The starting design is a nanobody that sits against a MORN repeat variant from Pontivivens, touching it with all three CDR loops.

Target: MRALILAGLVALPAAAQEGKDIPREEWMERVLGNSIHYSIDGNYIGREFWLPDGRSVRYQTPDGFCQDGRWTEFEGTYCFAWPGSIVCARHVEEADGTLSFPPVDSGGQPLDEAVQQGEIVEGGFTCEPGLTS

Starting nanobody: QVQLVESGGGLVQAGGSLRLSCAASGSTSGIFSMGWYRQAPGKQRDFLAVINNEGETKYADSVKGRFTISRDNAKNTAYLQMNSLKVEDTAVYYCAALVFRSYWRYYWGQGTQVTVSS

The two are predicted to dock like this:
Amino acid sequence: MRALILAGLVALPAAAQEGKDIPREEWMERVLGNSIHYSIDGNYIGREFWLPDGRSVRYQTPDGFCQDGRWTEFEGTYCFAWPGSIVCARHVEEADGTLSFPPVDSGGQPLDEAVQQGEIVEGGFTCEPGLTS
Amino acid sequence: QVQLVESGGGLVQAGGSLRLSCAASGSTSGIFSMGWYRQAPGKQRDFLAVINNEGETKYADSVKGRFTISRDNAKNTAYLQMNSLKVEDTAVYYCAALVFRSYWRYYWGQGTQVTVSS
């Protein structure tokens, strides 16, 4: 645990310390019209376009297929409604500036699941059907 | 946990055909897509074809018109029909399954050798 010693000069590293939640308005300013490229342990797991309408997201799997969804936010918990599922996460900026997305339930309580990392990439993307005739 | 077992590789003459199979076992209910990749010696692993759980497909330009991916959902098996094979198709062919739980994860088979002789 990284401890901030109020009277001391020593800070202990926190092994699982998360950074700071990104305020909603700052998040919107950074991601609307842009995409997040997600990874876990350096392995790409897909990308997510935050549409400029401020309510829609488009997720592209690593193999290029897409799903459209809608998001809501309440007290720092972002929930995404996909066909057949709802998932929630926080949006966190770590001390080193990297973005992380701790999974939570709809009430904001942490889930014991892998934390995704991400990078905001300028611009959106289109999803053409992957079908070949 | 998903395990993938490829079969159907072997030696074939140029112009010939071969059909690969990839059987998935284990926790298969979360499989979103199954696909085929290949890797020739000294080269990067190349995407060939993928089919999702809705039957949509994608192909690399290099194999369009010669290779066809299909899927039998009841058997959790994907197939790659390879026609008009060329010497340059010689490679180890890998099956991959893309699975969603709380995040997307690939599972890979051990690969099957395809050798195309002139």

Numbering runs sequentially along each chain, without an antibody scheme. CDR1 and CDR2 gather around the target's F65 and D63, while CDR3 covers its Y59, T61 and P62 and reaches I40 and A114. Every structure and binding outcome here is a computed prediction, and none is measured.

## Round 1

Q: The binder's L98, in CDR3, rests on the target's T61, P62 and D63. Is the predicted effect of L98->K on affinity positive, negative, or null?

A: Negative, and no reliable pose emerges. Despite the nearby aspartate, burying a charge here probably costs too much.

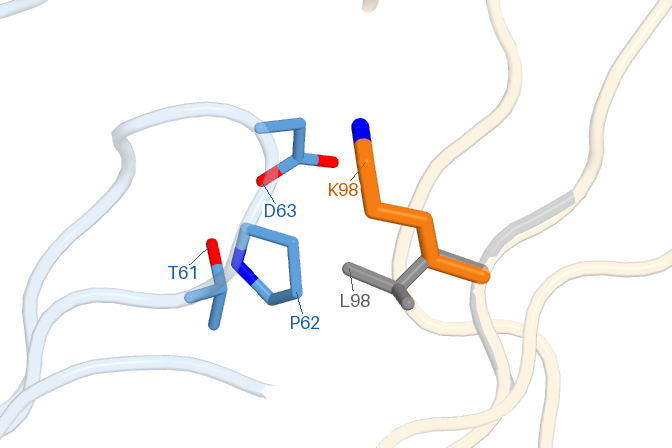
L98->K on the earlier pose, by target T61, P62 and D63; close-ups show old side chains gray, new ones orange and target residues blue. Each close-up shows one of several predicted models, with close polar atoms joined by dashes; the discussion ignores those that don't recur across predictions.

## Round 2

Q: In CDR2, E56 lies against the target's F65. Say we engineer E56->Y. Gain, loss, or no real change in predicted binding?

A: Gain, making this the incumbent. The pose shifts, and Y56 meets the target's G130 and S133. The ring plausibly offers that loop a broader surface.

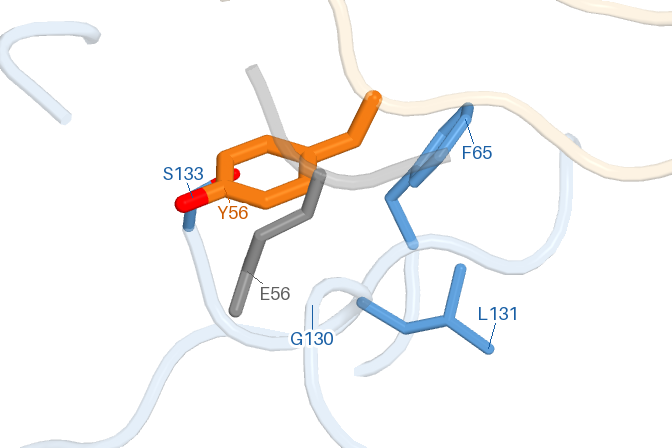
E56->Y near target F65, G130 and S133.

## Round 3

Q: Y56 touches the target's G130 and S133; S102, in CDR3, has no lasting contact. Is Y56->E with S102->T a predicted improvement over the incumbent?

A: No, a step backward. E56 returns to the target's F65, and T102 meets its E113. Undoing the previous gain is the likely cause, though the mutations are not separated.

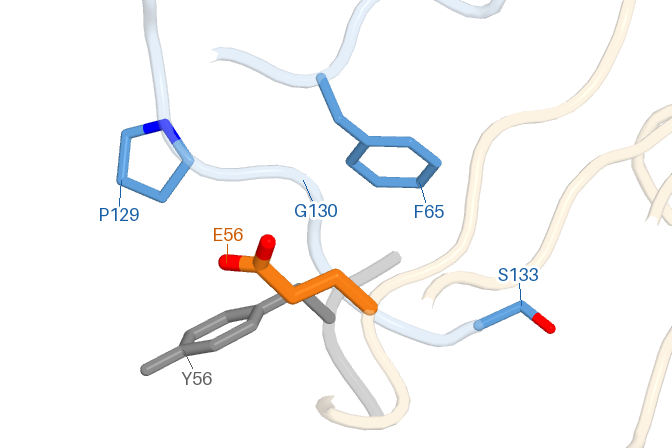
Y56->E near target F65, G130 and S133.

## Round 4

Q: Again Y56 starts against the target's G130 and S133. Compared with the incumbent, does Y56->R improve predicted binding?

A: No, it declines, and the placement is uncertain. A flexible, charged side chain may be a poor substitute for the ring.

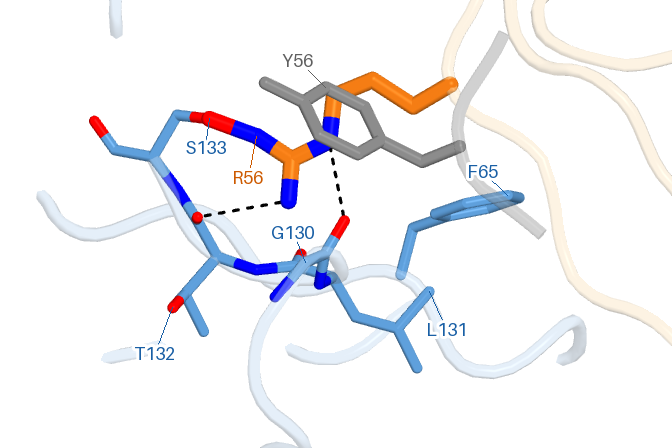
Y56->R near target F65, G130 and S133.

## Round 5

Q: In CDR3, F100 has no consistent contact, while Y106 touches the target's P62 and hydrogen-bonds to its D63 backbone. Is the predicted effect of F100->W with Y106->L positive, negative, or null?

A: Strongly negative, with no dependable pose. Leucine cannot make that side-chain hydrogen bond, and tryptophan adds bulk; either could be responsible.

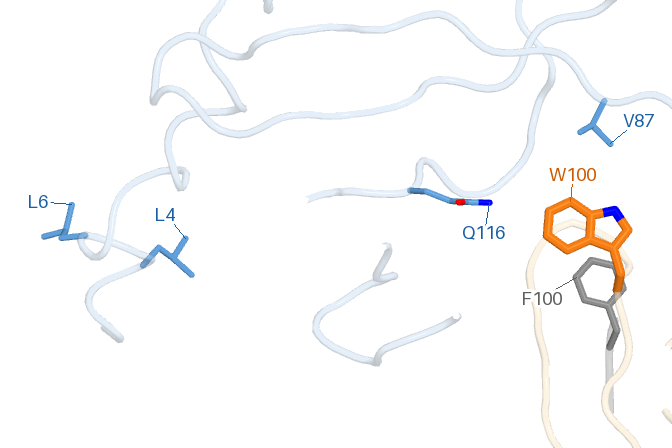
F100->W near target V87 and Q116.

## Round 6

Q: N52, in CDR2, leans on the target's F65. Say we introduce N52->D. Gain, loss, or no real change in predicted binding?

A: A large loss, and the model cannot settle on a pose. The shape hardly changes, suggesting that negative charge is unwelcome beside this ring.

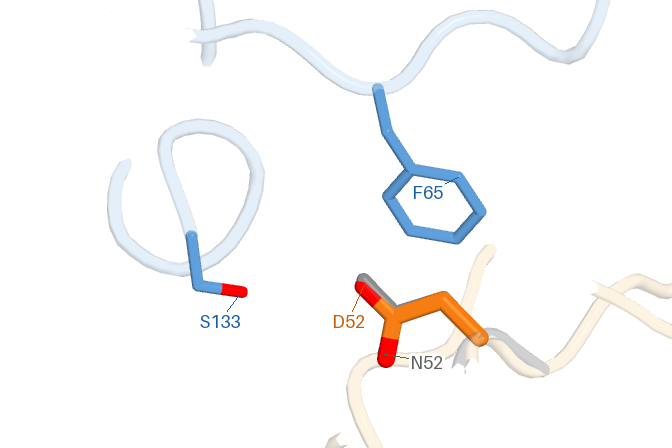
N52->D on the earlier pose, by target F65 and S133.

## Round 7

Q: V50, also in CDR2, contacts the target's D63 and F65. Is V50->F a predicted improvement over the incumbent?

A: No, a long step backward, without a trustworthy pose. Phenylalanine probably overfills the space that valine fits.

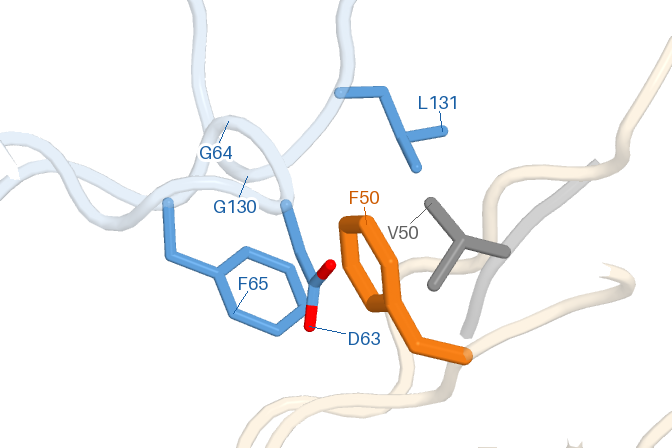
V50->F near target D63, G64 and F65.

## Round 8

Q: Y56 meets the target's G130 and S133, and L98 its P62 and D63. Does Y56->H with L98->M improve predicted binding?

A: No, it declines sharply, leaving the pose unresolved. A smaller ring and a more flexible chain might each loosen the fit, but we cannot divide the blame.

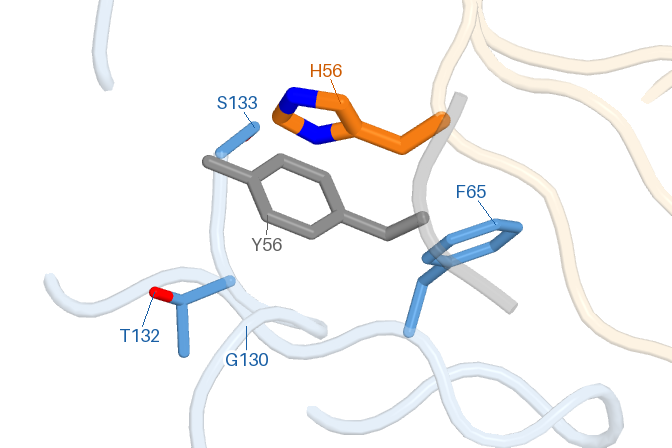
Y56->H near target F65, G130 and S133.

## Round 9

Q: F32, in CDR1, covers the target's T61 and F65; Y103, in CDR3, covers its I40 and I45. Is the predicted effect of F32->L with Y103->M positive, negative, or null?

A: Strongly negative, with no convincing placement. Both replacements are hydrophobic, so aromatic shape may matter at one or both sites.

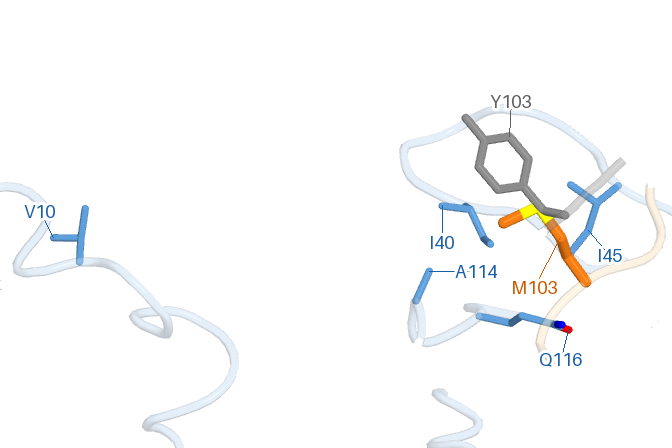
Y103->M near target I40, I45 and A114.

## Round 10

Q: W104, in CDR3, lies on the target's Y59, T61 and P62. Suppose we make W104->F. Gain, loss, or no real change in predicted binding?

A: Loss, and the pose is in doubt. Phenylalanine gives up both surface area and a hydrogen-bond donor, and may offer nothing in return.

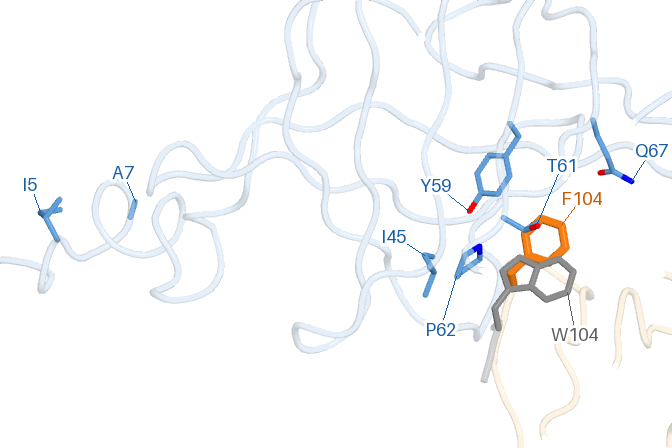
W104->F near target Y59, T61, P62 and Q67.

## Round 11

Q: T57, in CDR2, only grazes the target's F65, and S102 has no regular partner. Is T57->M with S102->Y a predicted improvement over the incumbent?

A: Yes, and both are kept. Y102 lies against the target's L111 and E113, while M57 finds no stable contact. Nearby, Y103 gains the target's Q116, and W104 trades P62 for Q67. The new ring looks like the explanation, though this round cannot isolate it.

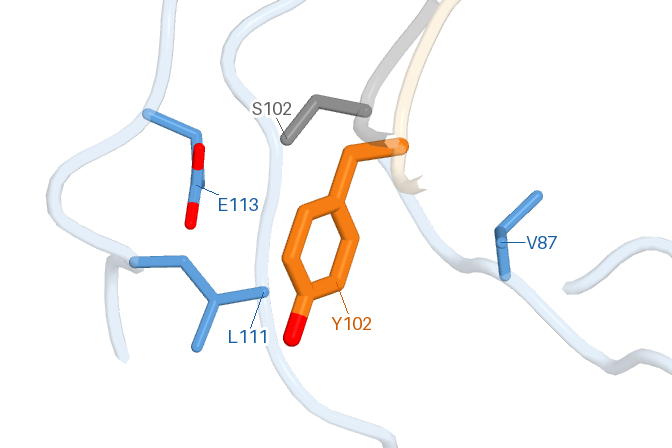
S102->Y, with the old binder laid onto the new pose, near target L111 and E113.

## Round 12

Q: Y102 now spans the target's L111 and E113. Compared with the incumbent, does Y102->I improve predicted binding?

A: No, it falls steeply. Yet I102 keeps both partners and adds the target's P103. Elsewhere F100 gains the target's S85, and K58 loses its L131. These contacts do not explain the drop; perhaps a flat ring fits better than a branched chain.

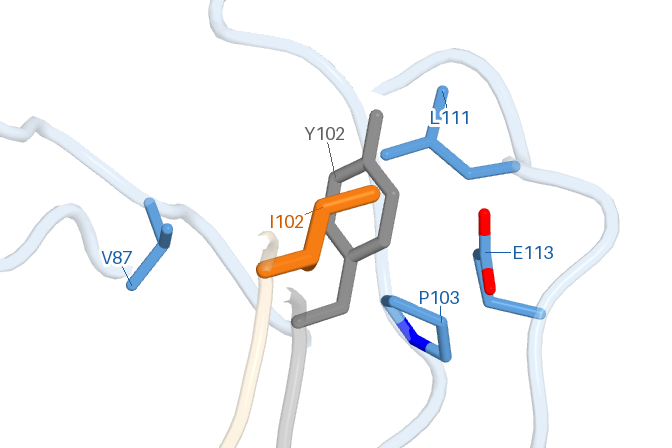
Y102->I near target P103, L111 and E113.

## Round 13

Q: From that same Y102, on the target's L111 and E113, is the predicted effect of Y102->N positive, negative, or null?

A: Strongly negative. N102 hydrogen-bonds to the target's E113 but leaves its L111. With the isoleucine result, this suggests that neither polarity nor hydrophobicity alone replaces tyrosine.

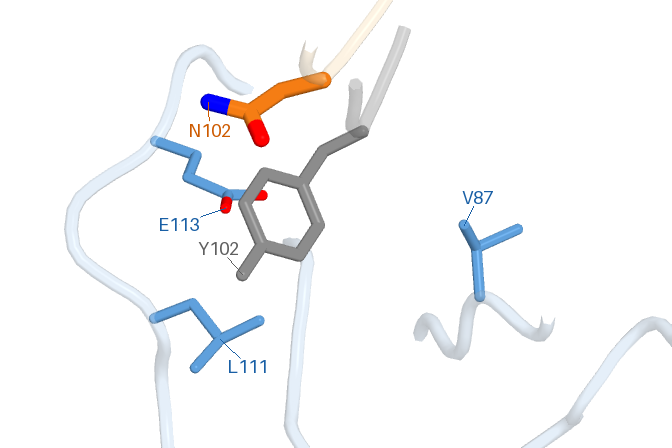
Y102->N near target L111 and E113.

## Round 14

Q: K58, in CDR2, hydrogen-bonds to the target's D63 backbone and touches its F65 and L131. Say we try K58->S. Gain, loss, or no real change in predicted binding?

A: A large loss, with no credible pose. Serine is probably too short to bridge these residues, and it removes a positive charge near an acidic loop.

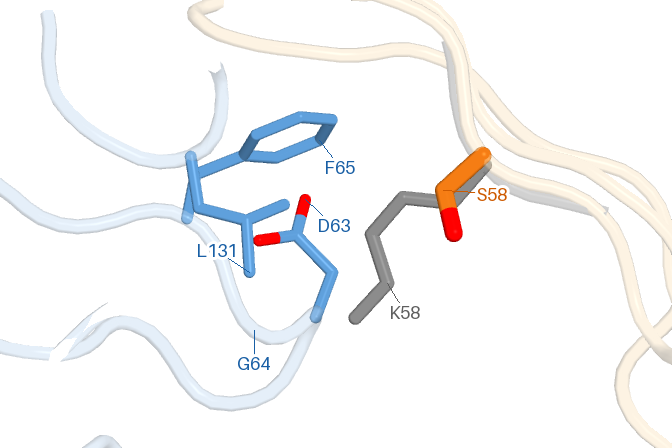
K58->S on the earlier pose, by target D63, F65 and L131.

## Round 15

Q: N52 still rests on the target's F65. Is N52->F a predicted improvement over the incumbent?

A: No, it is far behind, and no clear pose forms. Ring stacking is conceivable, but there may be no room. Together with aspartate, this points to a small, neutral residue.

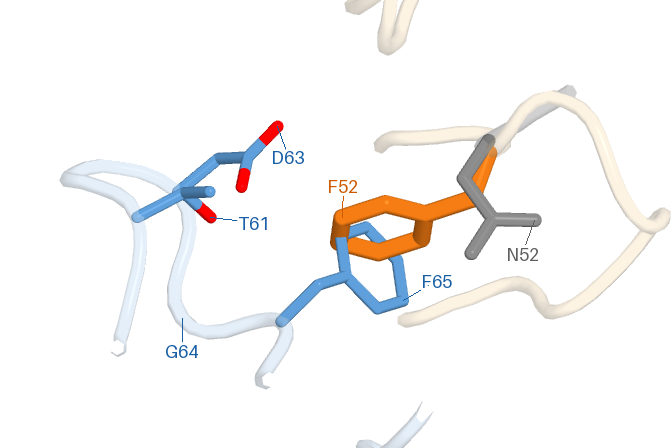
N52->F on the earlier pose, by target D63 and F65.

## Round 16

Q: W104 now touches the target's Y59, T61 and Q67. Compared with the incumbent, does W104->Y improve predicted binding?

A: Yes, and it is kept. Y104 holds the target's Y59 and T61 and hydrogen-bonds to its Q67. That hydroxyl may be what phenylalanine lacked, although phenylalanine was tried in an earlier design. Meanwhile Y56 gains the target's P129 and T132, and M57 forms a backbone-to-backbone hydrogen bond with its L131. K58 loses the target's L131, and Y103 loses its Q116.

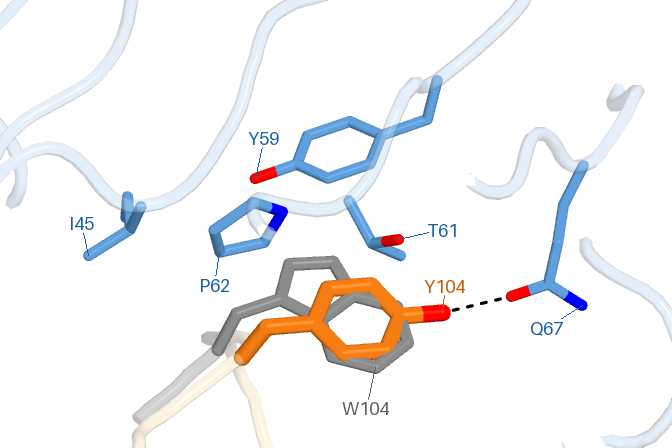
W104->Y near target Y59, T61 and Q67.

## What the target wants

The best design carries E56->Y, T57->M, S102->Y and W104->Y. Its predicted binding is far better than the start's, with moderate confidence in the interface.

Final nanobody: QVQLVESGGGLVQAGGSLRLSCAASGSTSGIFSMGWYRQAPGKQRDFLAVINNEGYMKYADSVKGRFTISRDNAKNTAYLQMNSLKVEDTAVYYCAALVFRYYYRYYWGQGTQVTVSS

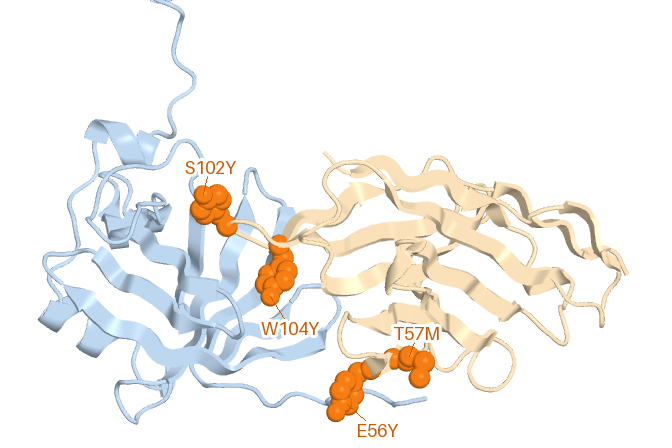
The final complex, with the target pale blue, the binder pale orange and changed side chains as orange spheres.

The predictions favor tyrosine at three binder positions: 56 against the target's P129–T132 loop, 102 across its L111 and E113, and 104 on its Y59 and T61, bonding to Q67. Around the target's F65 and D63, they favor compact V50, neutral N52 and long K58, with uncharged L98 beside P62.

The binder's F32, Y103 and Y106 seem worth keeping, though each was changed only in a pair. M57 pairs with the target's L131 through its backbone, so the need for methionine is unproven.

The models argue against charge at binder positions 52, 56 and 98, bulky rings at 50 and 52, shortening 58, and trading the tyrosine at 102 for a smaller side chain, even one that adds a contact or hydrogen bond.